The surface that the binder covers on this archaeal DHHA1 domain-containing protein takes in the edge and face of a beta sheet, a neighboring loop with hydrophobic side chains, and a helix carrying acidic residues. The binder is a 78-residue miniprotein with an N-terminal loop and three helices. All structures here are modeled, so every effect on binding is a prediction rather than a measurement.

Target sequence: MVRYLHPELPFICVNESEGILKVSARGTRELVSKGLDLSFALREAAGAVSGNGGGHNVASGASIPLGSTEEFLSIADRIIGEQLRKNASGKAK

Starting binder: SNFPFDNVHLGPAGGYARIKRLLRENPGELQRAFRRASRAAQRMFRAADEGDPDYERYERRFDVAQARFARALARAEQ

Folding the sequences together gives this model.
Amino acid sequence: MVRYLHPELPFICVNESEGILKVSARGTRELVSKGLDLSFALREAAGAVSGNGGGHNVASGASIPLGSTEEFLSIADRIIGEQLRKNASGKAK
Amino acid sequence: SNFPFDNVHLGPAGGYARIKRLLRENPGELQRAFRRASRAAQRMFRAADEGDPDYERYERRFDVAQARFARALARAEQ
């Protein structure tokens, strides 16, 4: 099958189910080796919008309130960016 | 939601706002690639939730769609 051309593209899906938003997120082992921790990112982002999140560093989920999609995704994206930026900035860890 | 792409984030970490803008500004190839990747991701997650024995087929379809989206995104940034 076709391999990923951009193995550094984590993804997050948000779906409405039974009056709540269910979140599923997936990364790669390569991203985890570069600092990705989806469990932390989803737990923090979900908590900020009064939801709950968690899972494993490469695959995690959350439940968040209706209407919170954009805020949740913006927060999760910022956290994930910070996780991966640490490795890219180099010398000071 | 008033933006049809809010349900999926596909892209470089830290780029969510930029990718939303690019999608809004590029109604052709980039949006089509994003919709295909989004739909493939949702099907893959549903297959995982249901324990579908054909899960690997859904994963491969998502991998292809994500690669096409990544190429379309790179072109839109030029």
């Amino acid at each position: 099958m076709v391999r990923y051309l951009h193995p550094e593209l984590p993804f997050i899906c948000v779906n409405e189910s039974e009056g709540i938003l269910k979140v599923s997120a997936r990364g790669t082992r390569e991203l985890v080796s570069k600092g990705l921790d989806l469990s932390f990112a989803l737990r923090e982002a979900a908590g900020a919008v009064s939801g709950n999140g968690g899972g494993h560093n490469v695959a995690s989920g959350a439940s968040i309130p209706l209407g919170s999609t954009e805020e949740f995704l913006s927060i999760a994206d910022r956290i994930i960016g910070e996780q991966l930026r640490k490795n890219a900035s180099g010398k000071a860890k | 939601s008033n933006f049809p792409f809010d349900n999926v984030h596909l892209g470089p970490a830290g780029g969510y706002a930029r990718i939303k803008r690019l999608l809004r500004e590029n109604p052709g190839e980039l949006q089509r690639a994003f919709r295909r990747a989004s739909r493939a991701a949702q099907r893959m997650f549903r297959a995982a939730d249901e324990g579908d024995p054909d899960y690997e087929r859904y994963e491969r379809r998502f991998d292809v769609a994500q690669a096409r989206f990544a190429r379309a995104l790179a072109r839109a940034e030029q």

Binder N7 and H9 pair backbone to backbone with target V14 and I12, while the backbone of binder residues 14 to 16 hydrogen-bonds to target D77. Binder A41, M44, F45 and F62 gather around target F11. This design is the first reference, and each round modifies the best design so far.

In round 1, grafting G to I at position 14 and R to K at position 71 onto the reference leaves its predicted grip about the same. The binder shifts, and I14 rests against target L9 instead of bonding to D77. Binder G15 also releases that aspartate, while binder G11 gains a backbone bond to target P10, so gains and losses may cancel. Position 71 makes no lasting contact either way. Neither substitution is kept.

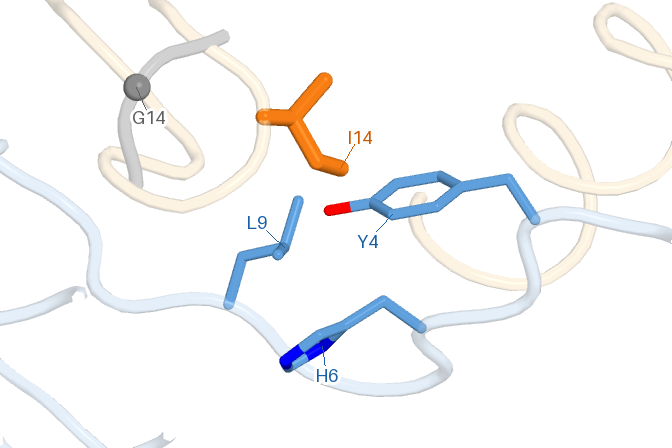
G to I at position 14 near target Y4, H6 and L9, with the old side chain gray, the new one orange and target residues blue. Dashes in these pictures mark polar contacts in a single prediction; the text follows the consensus of the predictions, so the two can differ.

In round 2, A to E at position 41 with D to E at position 63 makes modeled binding far worse. Binder A41 sits against target F11, whereas binder D63 has no regular partner. The variant cannot be placed reliably, plausibly because a larger, charged side chain intrudes on a hydrophobic cluster.

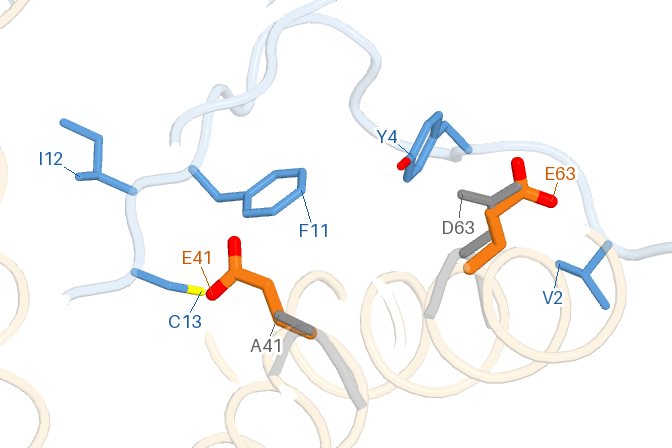
A to E at position 41 and D to E at position 63, overlaid on the reference pose near target Y4, F11 and C13.

In round 3, G to E at position 15 with A to V at position 70 appears beneficial to predicted binding, and both enter the reference. Binder E15 keeps glycine's backbone bond to target D77. Binder V70 grazes target L5 and L9, much as alanine grazes H6 and L9, and binder Q42 loses its bond to target N15. These contacts do not explain the gain.

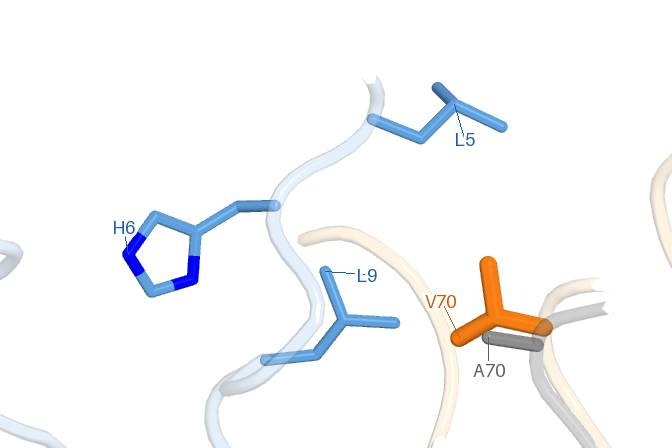
A to V at position 70 beside target L5, H6 and L9.

For round 4, A to G at position 13 and F to H at position 62, the takeaway is that computed binding deteriorates sharply. In the reference, binder A13 touches target I80 and binder F62 meets target F11. Both substitutions remove nonpolar surface, which may be why no dependable complex emerges.

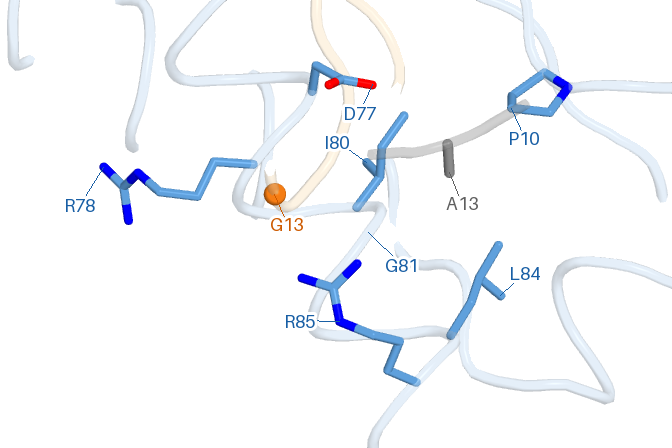
A to G at position 13, overlaid on the reference pose near target P10, I80 and L84.

Round 5 introduces F to Y at position 45 and Q to E at position 66, greatly loosening the predicted grip. Binder F45 lies across target F11, C13 and S24 to R26, and binder Q66 hydrogen-bonds to the backbone of target L9. The variant's placement is uncertain, but the added hydroxyl may fit poorly, and glutamate cannot donate a hydrogen bond as glutamine can.

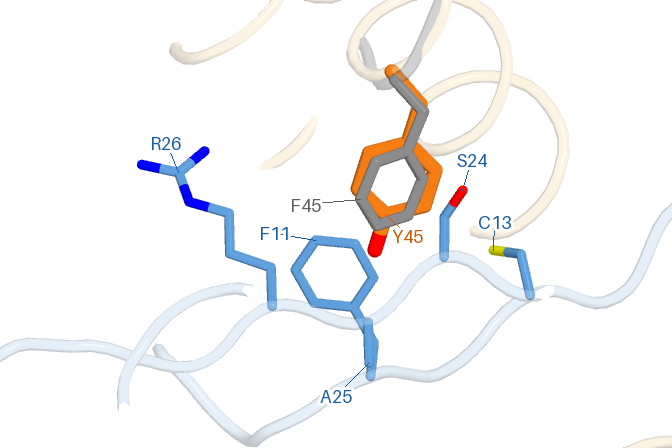
F to Y at position 45, overlaid on the reference pose near target F11, C13 and S24 to R26.

In round 6, A to N at position 13 and Y to F at position 55 are predicted to make the design bind far worse. With no trustworthy model of the complex, either could be responsible: asparagine may crowd target I80 where alanine fits, and phenylalanine lacks the hydroxyl with which binder Y55 can bond to target R26.

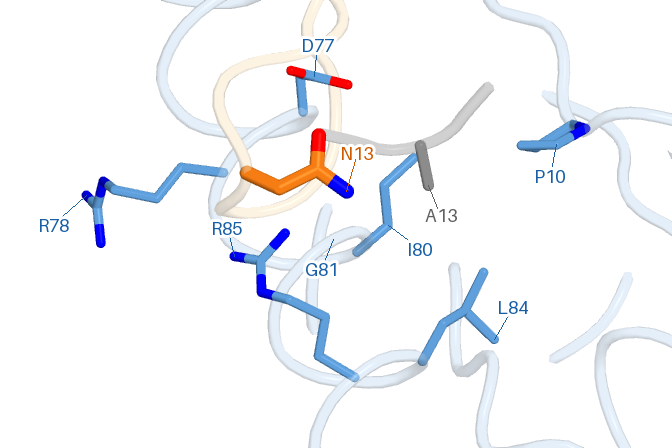
A to N at position 13, overlaid on the reference pose near target P10, I80 and L84.

In round 7, D to F at both positions 6 and 63 appears highly detrimental to modeled binding. Removing binder D6 should ease repulsion from target E70, and binder D63 has no stable contact to lose, yet the variant finds no clear position. The old contacts leave this unexplained.

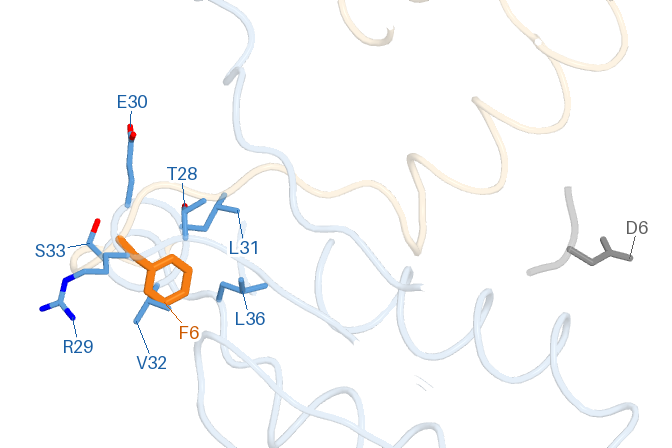
D to F at position 6, overlaid on the reference pose with target T28 to S33 and L36.

With round 8, L to W at position 10 and A to W at position 74, expected binding deteriorates. Binder L10 leans on target F11, while binder A74 has no consistent contact. An indole may be too bulky in the loop, though the variant's pose is too uncertain to tell.

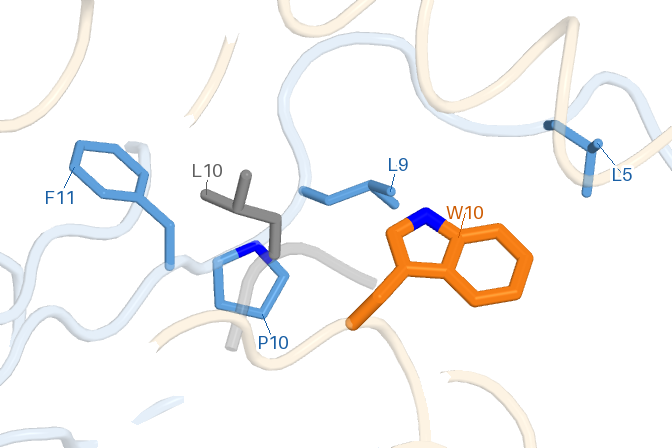
L to W at position 10, overlaid on the reference pose near target L5, L9, P10 and F11.

In round 9, grafting on H to Y at position 9 and E to M at position 59 greatly improves the predicted grip, and both are carried forward. Binder Y9 preserves histidine's hydrogen bonds to target I12 and D77 and adds packing against I12. Binder M59 trades a salt bridge with target R26 for contact with target Y4 and L5, a patch that binder M44, F62 and D63 now also reach. Broader nonpolar contact seems to outweigh the losses elsewhere, including binder K20's salt bridge to target E70, although neither substitution can be credited alone.

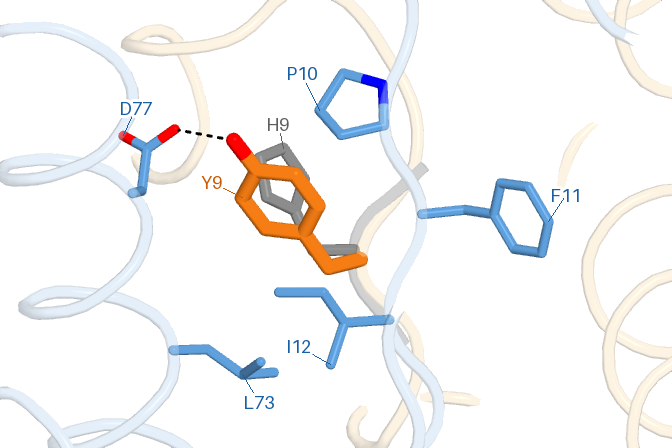
H to Y at position 9 among target I12, L73 and D77.

In round 10, P to A at position 12 with M to Q at position 59 makes computed binding far worse. Binder P12 rests on target L9, and binder M59 on target Y4 and L5. No reliable pose remains. Alanine may slacken the loop, while glutamine offers neither methionine's hydrophobicity nor the earlier glutamate's charge.

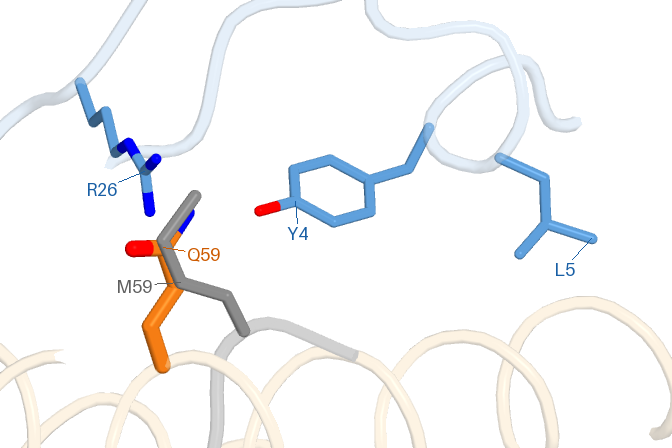
M to Q at position 59 with target Y4, L5 and R26.

In round 11, E to R at position 15 with Y to S at position 16 looks very damaging to predicted binding. Both positions hold target D77 through their backbone, and binder Y16 also covers target L73 and S74. Losing that ring could unseat the binder from the helix, though the variant's geometry is unresolved and arginine may contribute.

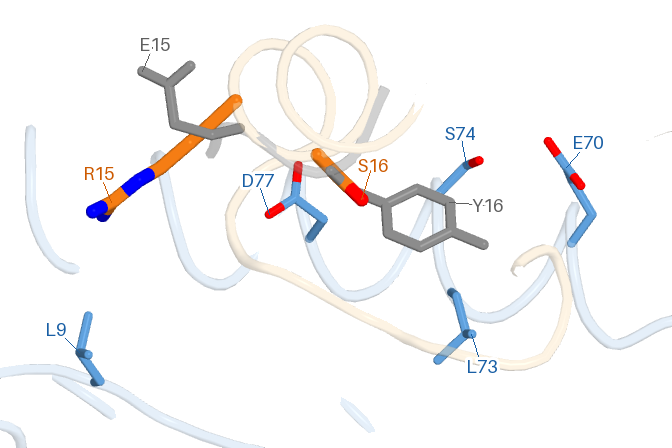
Y to S at position 16 and E to R at position 15, overlaid on the reference pose near target L73, S74 and D77.

The takeaway for round 12, D to R at position 6 and E to R at position 15, is that modeled binding falls steeply. Binder D6 only brushes target T69 and L73, and binder E15 uses its backbone to reach target D77. Arginines might seem suited to an acidic helix, yet no convincing complex forms, and the contacts do not say why.

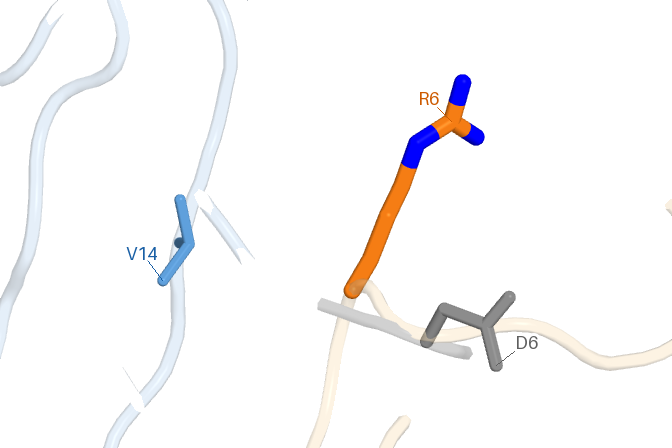
D to R at position 6, overlaid on the reference pose near target V14.

Round 13 brings V to P at position 8 and Y to V at position 9, which greatly loosen the expected grip. Binder V8 contacts target C13, and binder Y9 pairs with target I12. Proline may distort this strand-like stretch and valine cannot match tyrosine's reach toward target D77, but the new pose is doubtful.

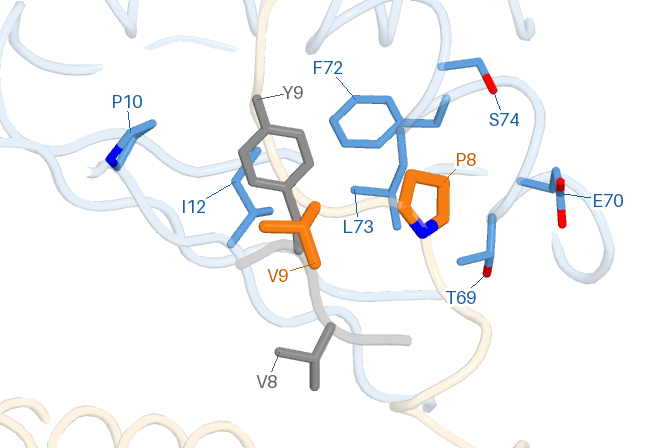
V to P at position 8 and Y to V at position 9, overlaid on the reference pose near target P10, I12 and L73.

In round 14, Y to E at position 9 and P to R at position 12 leave the design binding far worse in the model, with no settled placement. Glutamate would bring like charge toward target D77, and arginine replaces the rigid ring lying on target L9. Either could account for the drop.

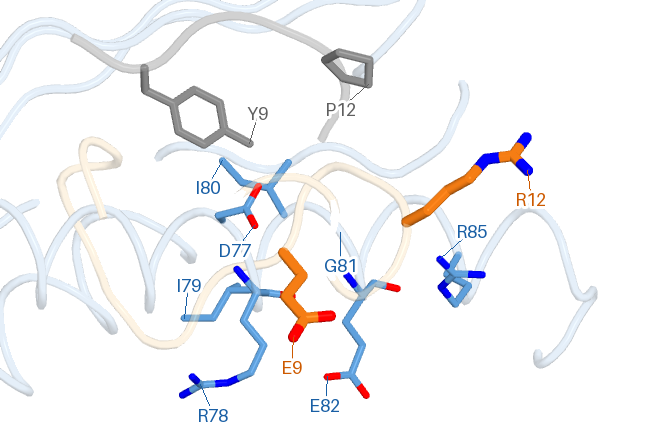
Y to E at position 9 and P to R at position 12, overlaid on the reference pose near target D77, I80 and G81.

In round 15, A to G at position 41 with Q to E at position 66 appears strongly detrimental to computed binding. Binder A41 now only skims target F11 and C13, while binder Q66 bonds to the backbone of target H6 and touches L9. The complex becomes uncertain, perhaps because glycine destabilizes the second helix or glutamate forfeits that bond.

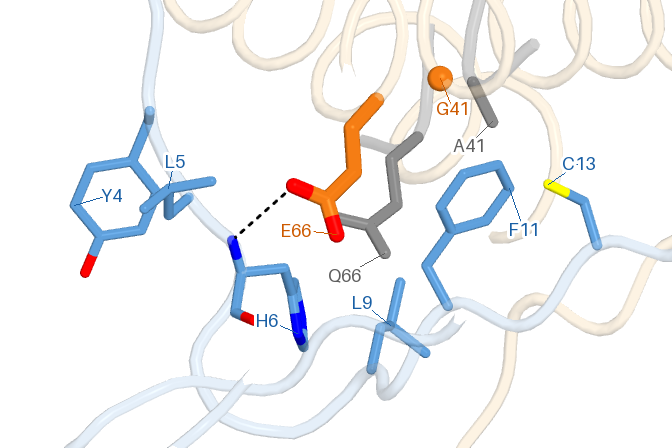
A to G at position 41 and Q to E at position 66 with target H6, L9, F11 and C13.

With round 16, Y to W at position 16 and A to E at position 17, predicted binding improves, and this becomes the reference. Binder W16 retains contact with target L73 and D77 but leaves S74, which binder E17 lightly touches where alanine has no partner. Binder Y9 gains target L73, and binder K20 recovers its salt bridge to target E70, suggesting that the pair seats the binder better along the helix.

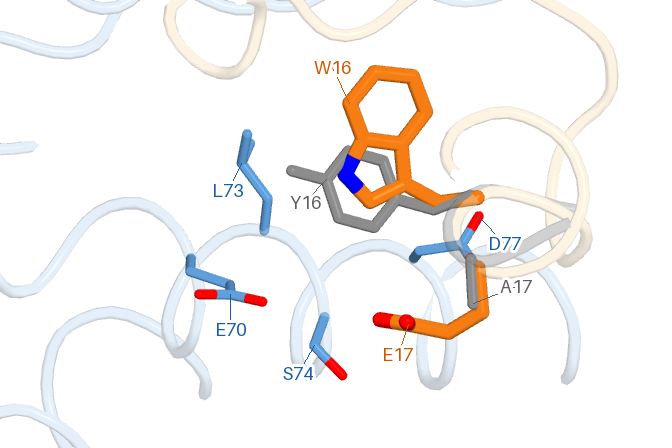
Y to W at position 16 and A to E at position 17 beside target E70, L73, S74 and D77.

In round 17, grafting on Y to M at position 9 and F to Y at position 62 loosens the predicted grip, so neither is kept. Binder M9 retains the backbone pairing and packing but loses the hydrogen bond to target D77. Binder Y62 leaves target L5 and F11 and merely grazes L9, and binder M44 also parts from target F11. The missing bond and the disturbed cluster are both plausible causes.

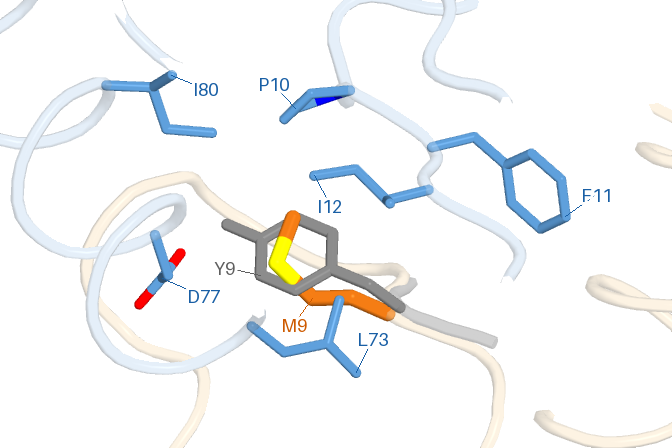
Y to M at position 9 among target I12, L73 and D77.

The best design overall comes from round 16 and is predicted to bind far better than the start. It carries the substituted residues Y9, E15, W16, E17, M59 and V70.

Final binder: SNFPFDNVYLGPAGEWERIKRLLRENPGELQRAFRRASRAAQRMFRAADEGDPDYERYMRRFDVAQARFVRALARAEQ

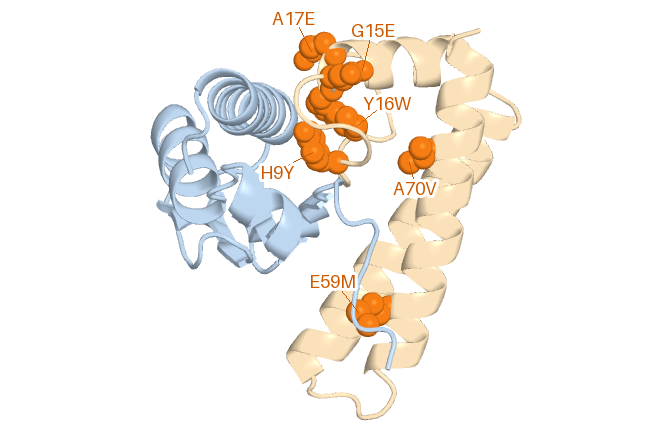
The whole final complex, with the target pale blue, the binder pale orange and side chains that differ from the start as orange spheres.

The predictions favor a binder whose positions 7 and 9 pair with the target's strand edge and whose backbone at 14 to 16 engages target D77. Along that helix, they favor a hydrogen-bonding aromatic at binder position 9 and a large aromatic at 16. Around target L5 and F11, they favor nonpolar binder residues: alanine at 41, methionine at 44 and 59, and phenylalanine at 45 and 62. Binder P12, A13 and Q66 look worth preserving. Because substitutions come in pairs, individual assignments remain tentative, but the models argue against glutamate at binder positions 9, 41 or 66, arginine at 15, proline at 8, a small residue at 16, and more polar rings at 45 or 62.